Biochemist: The target is an HNH nuclease domain-containing protein from Bacillaceae, or possibly one domain of it: MNDVLDYKLVQEYTRVPGYSDYWVDLDQGIIYSIRRGYLKKLKSNLNDSGYYMNTLYDENGSKTFTTHAIVMAAKQQMLINSWLSIGLTVHHRNENPEDNSADNLELRTRTAQALDYKDRLSEQRLGKPRCKVTENDIVDILLDFSDFDGTISKYASVVADKYDMTRINAYLILKRKTWKHVDVNNQQLN

The starting binder is a nanobody, numbered sequentially rather than by an antibody scheme: QVQLQESGGGLVQAGGSLRLSCAASGSNFILERVDWDRQAPGKQRELVATISLKGKTTYADSVKGRFTISRDNAKNTVYLQMNSLKPEDTAVYYCNAKVLYYDVEMLDYWGQGTQVTVSS

Predicted complex (target, then binder):
Amino acid sequence: MNDVLDYKLVQEYTRVPGYSDYWVDLDQGIIYSIRRGYLKKLKSNLNDSGYYMNTLYDENGSKTFTTHAIVMAAKQQMLINSWLSIGLTVHHRNENPEDNSADNLELRTRTAQALDYKDRLSEQRLGKPRCKVTENDIVDILLDFSDFDGTISKYASVVADKYDMTRINAYLILKRKTWKHVDVNNQQLN
Amino acid sequence: QVQLQESGGGLVQAGGSLRLSCAASGSNFILERVDWDRQAPGKQRELVATISLKGKTTYADSVKGRFTISRDNAKNTVYLQMNSLKPEDTAVYYCNAKVLYYDVEMLDYWGQGTQVTVSS
């Protein structure tokens, strides 16, 4: 029987605790399933709050989680939601909830997040955009960098000013430490 | 942990108006999409109106122009203003909410329903 999963199919990925059929590309923040005997990239849907969501299945049915919660569970090898019971939440370091690479995610105490969470919750309840920078913006930043005659540090300052982000966040984009799933070298130039 | 409470139903004559409310209570949640459904005796439950967190609305054809869904996000409350009511609008009205809990899990909640009766 060749239904046994080829180890090479998941060699680069990390299993989600409690969900043996699901594996994470921690570098890109992408969820894969092996439920049908082959590796399948899950489609993530954007919810009204600006978070990507995935539905995971086990023997008891299905649950729908934010992608960042799934990635964090795999990163830390903790059950999804288990950090809530010890007063922690998942934080996106660059403030962009669409960037779910594991390096962009950290656990923070709810006390450290309380002021930011209250302000963000109020904005989300009013329907305001949560993220200032989109994937299309990242494409533009990276393409414009290829034509920039200067240092990466100087261009990071240009990006920070143009897109109203911190220079450090802009620098991390240009060094490919965040938004890693956006790659202009592998994209068609359509 | 999140509770939905419908109110505002009752008996009204044809051509009249009612305003239904669906109030969500609890902590550490965002009330995302909310739907109003209705179910008349002996009929299937039908979607009446939807509203997203950002205020995008949709309506069933049978109620367009007569019903208006709205939300007050500061109060975690969604309303259904029902004008020009017809006997055919007689049903139990339910709110159904998609709730993002702790920025981790999307959950479905249903209210217990509120009766609307439109007399001819």

How does it sit?

Structural biologist: Its CDR3 pairs backbone to backbone with target Thr64 and Thr66, while binder Asp103 forms a salt bridge with target Arg120. Glu32 in CDR1 and Leu53 in CDR2 meet the target loop around Asp48. All structures and outcomes here are computed, with none checked by experiment.

Biochemist: Does arginine in place of both Lys54 and Lys56 improve binding?

Structural biologist: Yes, predicted binding rises, and this becomes the parent sequence. Lys54 only grazes target Asp48, whereas Arg54 hydrogen-bonds to the backbone of Asp48 and Gly127. Position 56 makes no lasting contact either way here. Arginine's longer reach plausibly helps, though neither mutation is isolated.

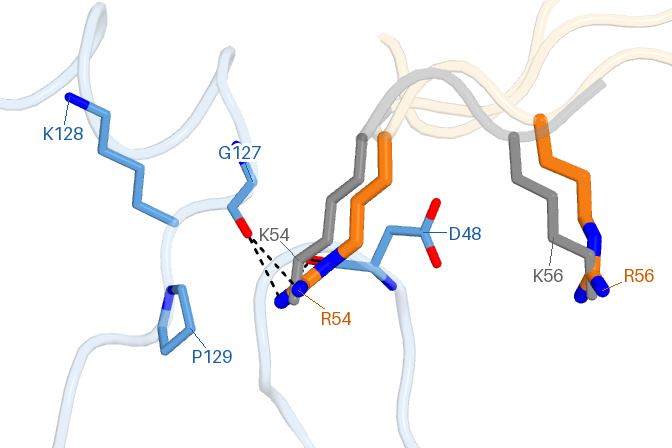
Arginines replacing Lys54 and Lys56, with old side chains gray, new ones orange, and target Asp48 and Gly127 blue. Throughout, dashed lines are the polar contacts of just the one model drawn; the text follows the consensus of the predictions, so the two can differ.

Biochemist: Is arginine in place of Lys98 likely to strengthen binding?

Structural biologist: No, it probably weakens it. Unlike the lysine, this CDR3 arginine reaches target Met53 and Thr64, but the pose shifts and packing against target Asp48, Ser49 and Leu84 is reduced.

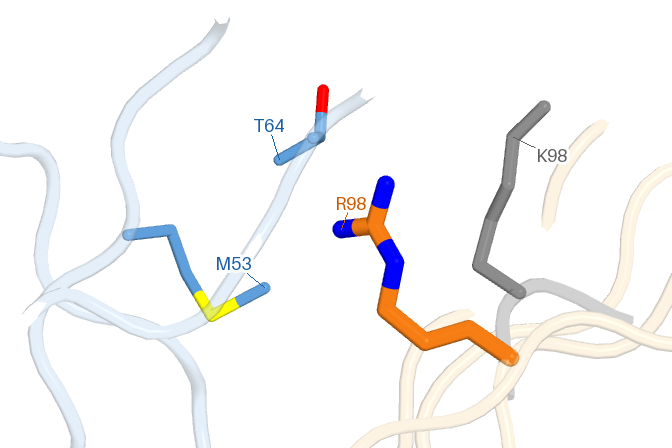
Arginine replacing Lys98, with target Met53 and Thr64.

Biochemist: How would isoleucine in place of Leu53, with serine in place of Val104, fare?

Structural biologist: Likely far worse than the parent sequence. Ile53 loses a backbone hydrogen bond to target Asp48. Ser104 hydrogen-bonds to target Asn81 but gives up valine's packing there and on Ala69, perhaps a poor trade.

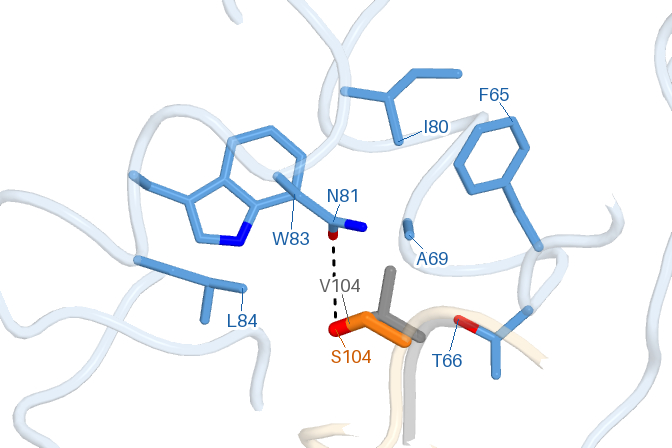
Serine replacing Val104, with target Thr66, Ala69 and Asn81.

Biochemist: Does leucine in place of Glu32 help?

Structural biologist: No, predicted binding is far worse, with no reliable pose. Glutamate hydrogen-bonds to target Ser49 and the backbone of Asp48 and Ser49. Leucine removes a negative charge near Asp48 but cannot make those bonds.

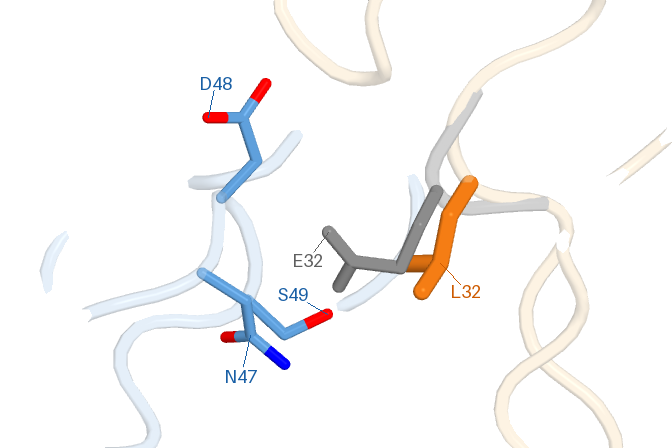
Leucine replacing Glu32, overlaid on the earlier pose, with target Asn47, Asp48 and Ser49.

Biochemist: Is glycine in place of Asn28 likely to strengthen binding?

Structural biologist: Yes, likely, and it joins the parent sequence. By now this CDR1 asparagine only brushes target Arg110 and Tyr117, and glycine brushes just Tyr117. The contacts don't explain the gain.

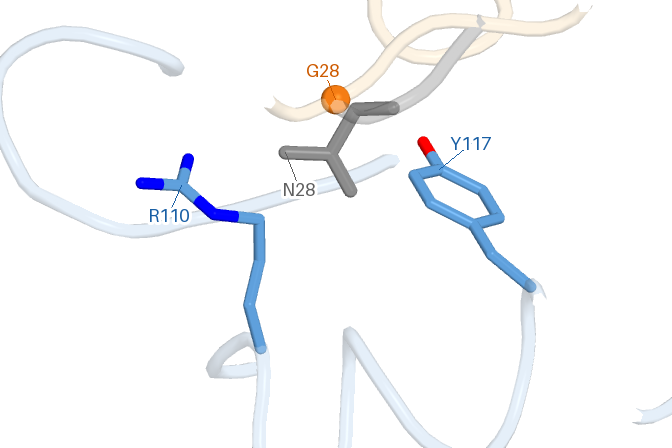
Glycine replacing Asn28, with target Arg110 and Tyr117.

Biochemist: How would alanine in place of Glu32 fare?

Structural biologist: Likely far worse, with no convincing placement. Since small and large nonpolar side chains both lose out, the missing hydrogen bonds to the target loop seem the common cause.

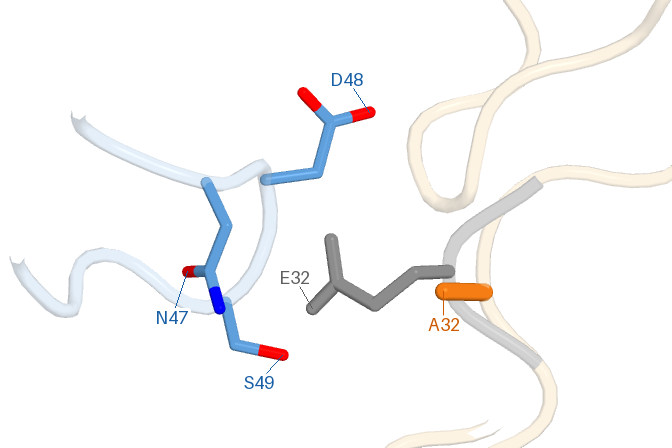
Alanine replacing Glu32, overlaid on the earlier pose, with target Asn47, Asp48 and Ser49.

Biochemist: Does binding improve with asparagine in place of Ser52, threonine in place of Leu100 and phenylalanine in place of Val104?

Structural biologist: No, it is predicted to fall sharply, and the pose is uncertain. In the parent sequence, Ser52 hydrogen-bonds to target Asp48, Leu100 rests on target Tyr51, and Val104 nestles among target Ala69, Asn81, Trp83 and Leu84. A ring might crowd that niche, but any of the mutations could be responsible.

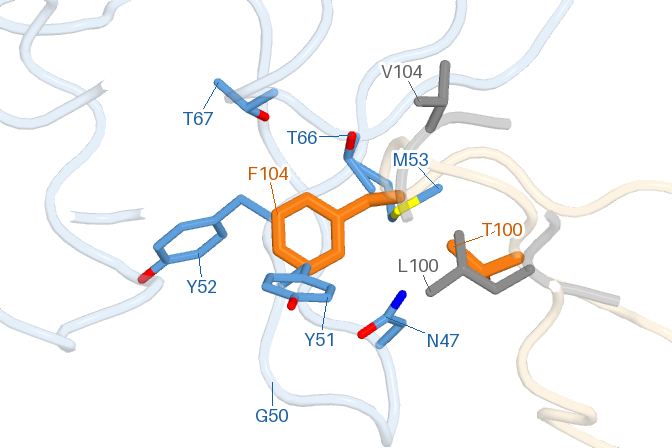
Phenylalanine replacing Val104 and threonine replacing Leu100, overlaid on the earlier pose, with target Tyr51 and Thr66.

Biochemist: Are glutamine in place of Ser52, leucine in place of Asp103 and tyrosine in place of Val104 likely to help?

Structural biologist: No, they probably weaken binding greatly, and no dependable pose emerges. Positions 52 and 104 again grow bulkier, and leucine cannot supply aspartate's salt bridge to target Arg120 or hydrogen bond to Tyr51. Their effects can't be separated.

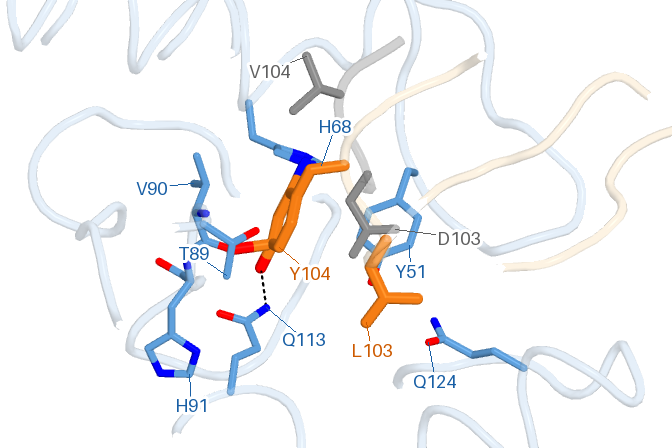
Tyrosine replacing Val104 and leucine replacing Asp103, with target Tyr51 and His68.

Biochemist: How would glycine in place of Asp103 fare alone?

Structural biologist: Likely far worse, again without a trustworthy pose. That suggests the carboxylate anchors CDR3 to target Tyr51 and Arg120, though glycine may also loosen the loop.

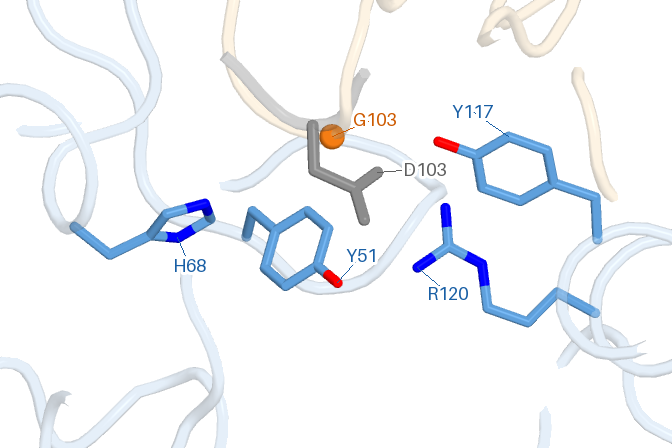
Glycine replacing Asp103, overlaid on the earlier pose, with target Tyr51, His68 and Arg120.

Biochemist: Does phenylalanine in place of Glu105 improve binding?

Structural biologist: No, predicted binding drops. Both residues lie against target Phe65, but the ring merely touches target Asn81, where glutamate makes a hydrogen bond. Extra packing apparently doesn't repay that loss.

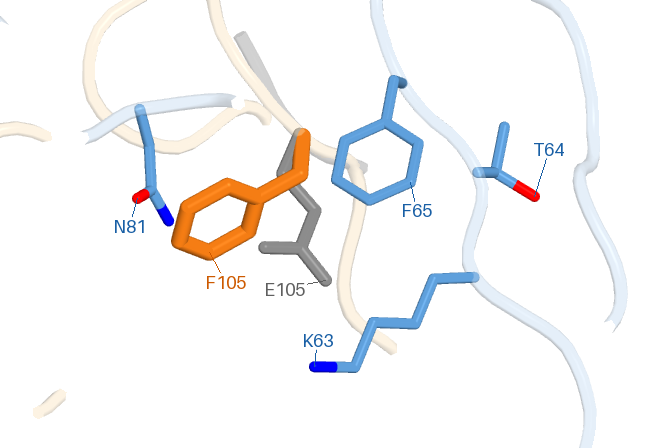
Phenylalanine replacing Glu105, with target Phe65 and Asn81.

Biochemist: Is serine in place of Arg54, with arginine in place of Glu105, likely to strengthen binding?

Structural biologist: No, it probably weakens it greatly, leaving the pose unresolved. Serine lacks Arg54's reach across target Asp48 and Gly127, and the charge beside target Asn81 is reversed. Either could matter.

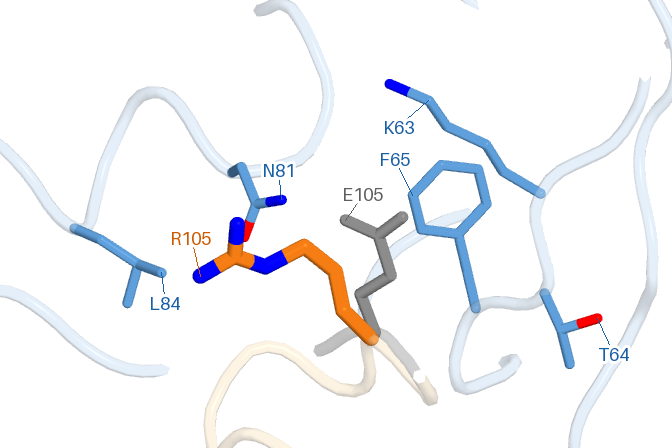
Arginine replacing Glu105, overlaid on the earlier pose, with target Phe65 and Asn81.

Biochemist: How would glutamine in place of Glu32, with arginine in place of Asp103, fare?

Structural biologist: Likely far worse, with no credible pose. Arginine would put positive charge where aspartate pairs with target Arg120. Whether glutamine alone could hold the target's Asp48 loop remains open.

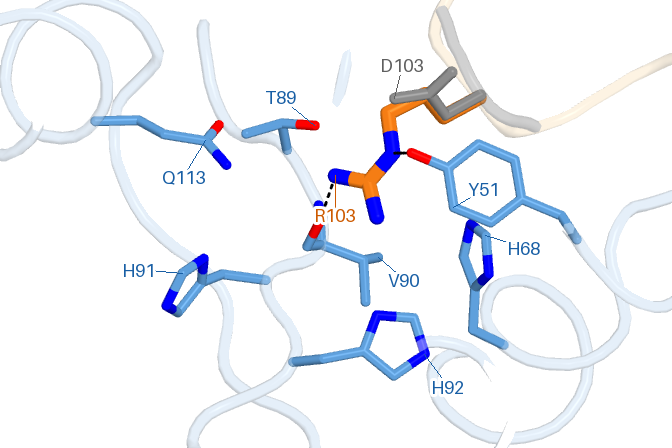
Arginine replacing Asp103, with target Tyr51 and His68.

Biochemist: Does glutamine in place of Arg33 help?

Structural biologist: No, predicted binding stays about the same, so the parent sequence stands. Neither residue at this CDR1 position keeps contact with the target.

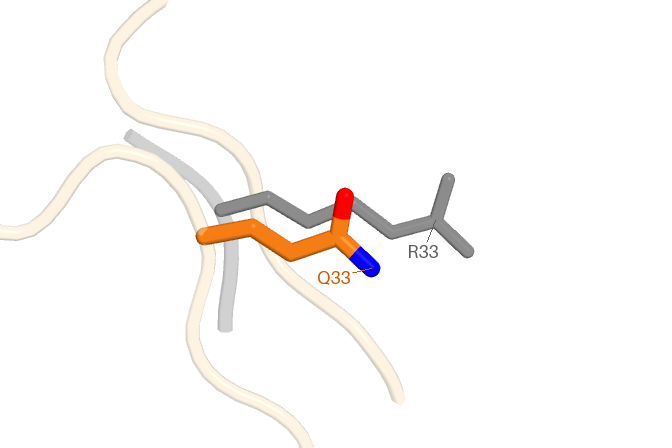
Glutamine replacing Arg33, with no target residue close enough to draw.

Biochemist: Is glutamine in place of both Tyr102 and Met106 likely to strengthen binding?

Structural biologist: No, it probably weakens it greatly, and the binder has no clear placement. Tyr102 leans on target Leu84 and Arg110, and Met106 on target Met53 and Thr64. Polar amides may cover those surfaces poorly.

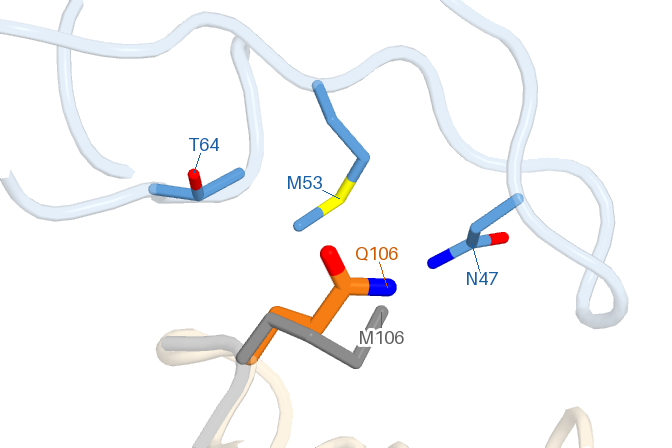
Glutamine replacing Met106, with target Asn47, Met53 and Thr64.

Biochemist: How would leucine in place of both Arg54 and Arg56, with threonine in place of Val104, fare?

Structural biologist: Likely far worse, in a shifted pose. Leu54 finds target Leu126 and Leu172 but loses the hydrogen bonds to Asp48. Leu56 forfeits the salt bridge Arg56 now makes with Asp48. Thr104 gains a hydrogen bond to target Asn81 but leaves Trp83 and Leu84. Each loss may contribute.

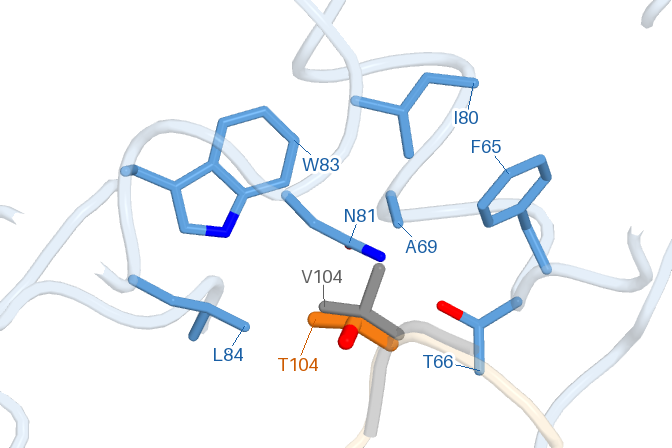
Threonine replacing Val104, with target Asn81, Trp83 and Leu84.

Biochemist: Does leucine in place of Glu32, with phenylalanine in place of Tyr102, improve binding?

Structural biologist: No, predicted binding is far worse, with no settled pose. Leu32 does that alone, so this says little about whether Tyr102 needs its hydroxyl beside target Arg110.

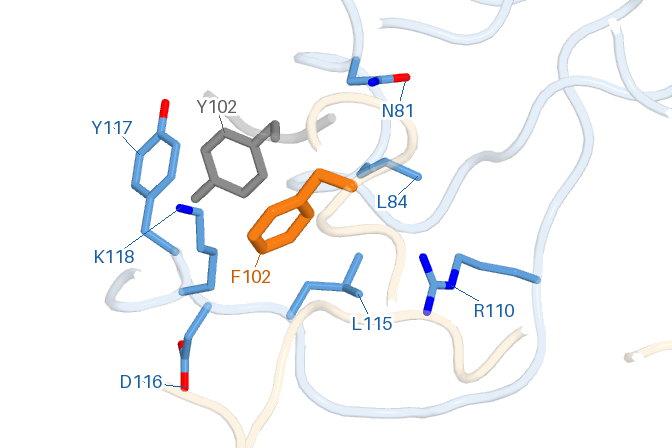
Phenylalanine replacing Tyr102, with target Leu84 and Arg110.

Biochemist: Are threonine in place of Ile30, lysine in place of Arg54 and glutamate in place of Tyr102 likely to help?

Structural biologist: No, they probably weaken binding. Glu102 gains a salt bridge to target Arg110, but Thr30 loses isoleucine's packing on target Tyr117, and Lys54 hardly reaches target Asp48. Binder Asp103 also lets go of target Arg120 and its hydrogen bond to Tyr51. Those losses seem to outweigh the gain.

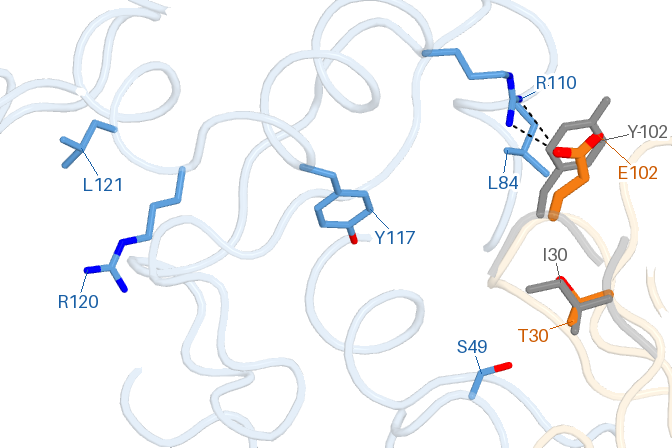
Glutamate replacing Tyr102 and threonine replacing Ile30, with target Arg110 and Tyr117.

Biochemist: How would glutamine in place of Arg33, arginine in place of Lys98 and threonine in place of Asp108 fare?

Structural biologist: Likely better than the parent sequence, and all three are kept. None of these positions holds a target contact before or after. Elsewhere, binder Ile30 gains target Leu115, Leu31's backbone hydrogen-bonds to target Tyr117, and Arg54 meets target Leu126. The effect looks indirect: separately Gln33 is neutral and Arg98 unfavorable, and Thr108 never appears alone.

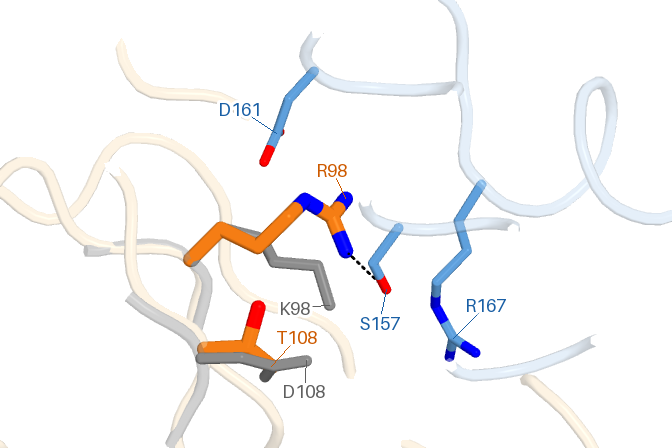
Arginine replacing Lys98 and threonine replacing Asp108, with the old binder overlaid on the new pose and target Ser157, Asp161 and Arg167.

Biochemist: Which design comes out best?

Structural biologist: That last variant, carrying Gly28, Gln33, Arg54, Arg56, Arg98 and Thr108. It has a confidently modelled interface and is predicted to bind far better than the start: QVQLQESGGGLVQAGGSLRLSCAASGSGFILEQVDWDRQAPGKQRELVATISLRGRTTYADSVKGRFTISRDNAKNTVYLQMNSLKPEDTAVYYCNARVLYYDVEMLTYWGQGTQVTVSS

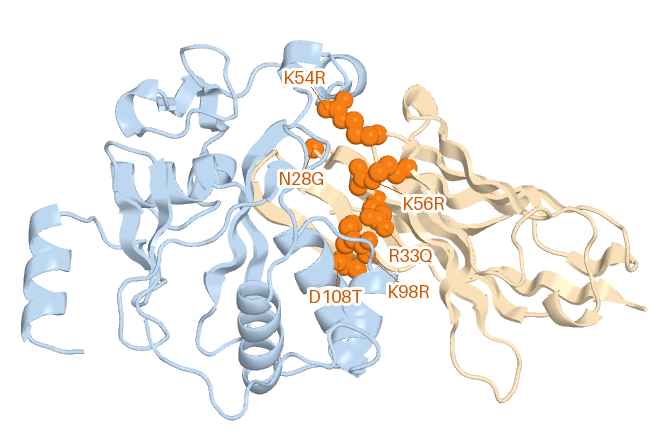
The final complex, with target pale blue, binder pale orange and side chains differing from the start as orange spheres.

Biochemist: What does this target want from a binder?

Structural biologist: The predictions favor two acidic anchors: Glu32 hydrogen-bonding to the target's Asp48 and Ser49 loop, and Asp103 engaging target Tyr51 and Arg120. Glu105 is preferred to phenylalanine beside target Asn81.

Less certainly, since these mutations come in groups, they favor arginines at 54 and 56 and a small Ser52 around target Asp48, compact nonpolar Val104 where CDR3 pairs with the target strand, and packing from Ile30, Leu53, Leu100, Tyr102 and Met106. They argue against stripping either acidic anchor, making position 104 bulky or polar, or gaining one contact at the expense of established ones.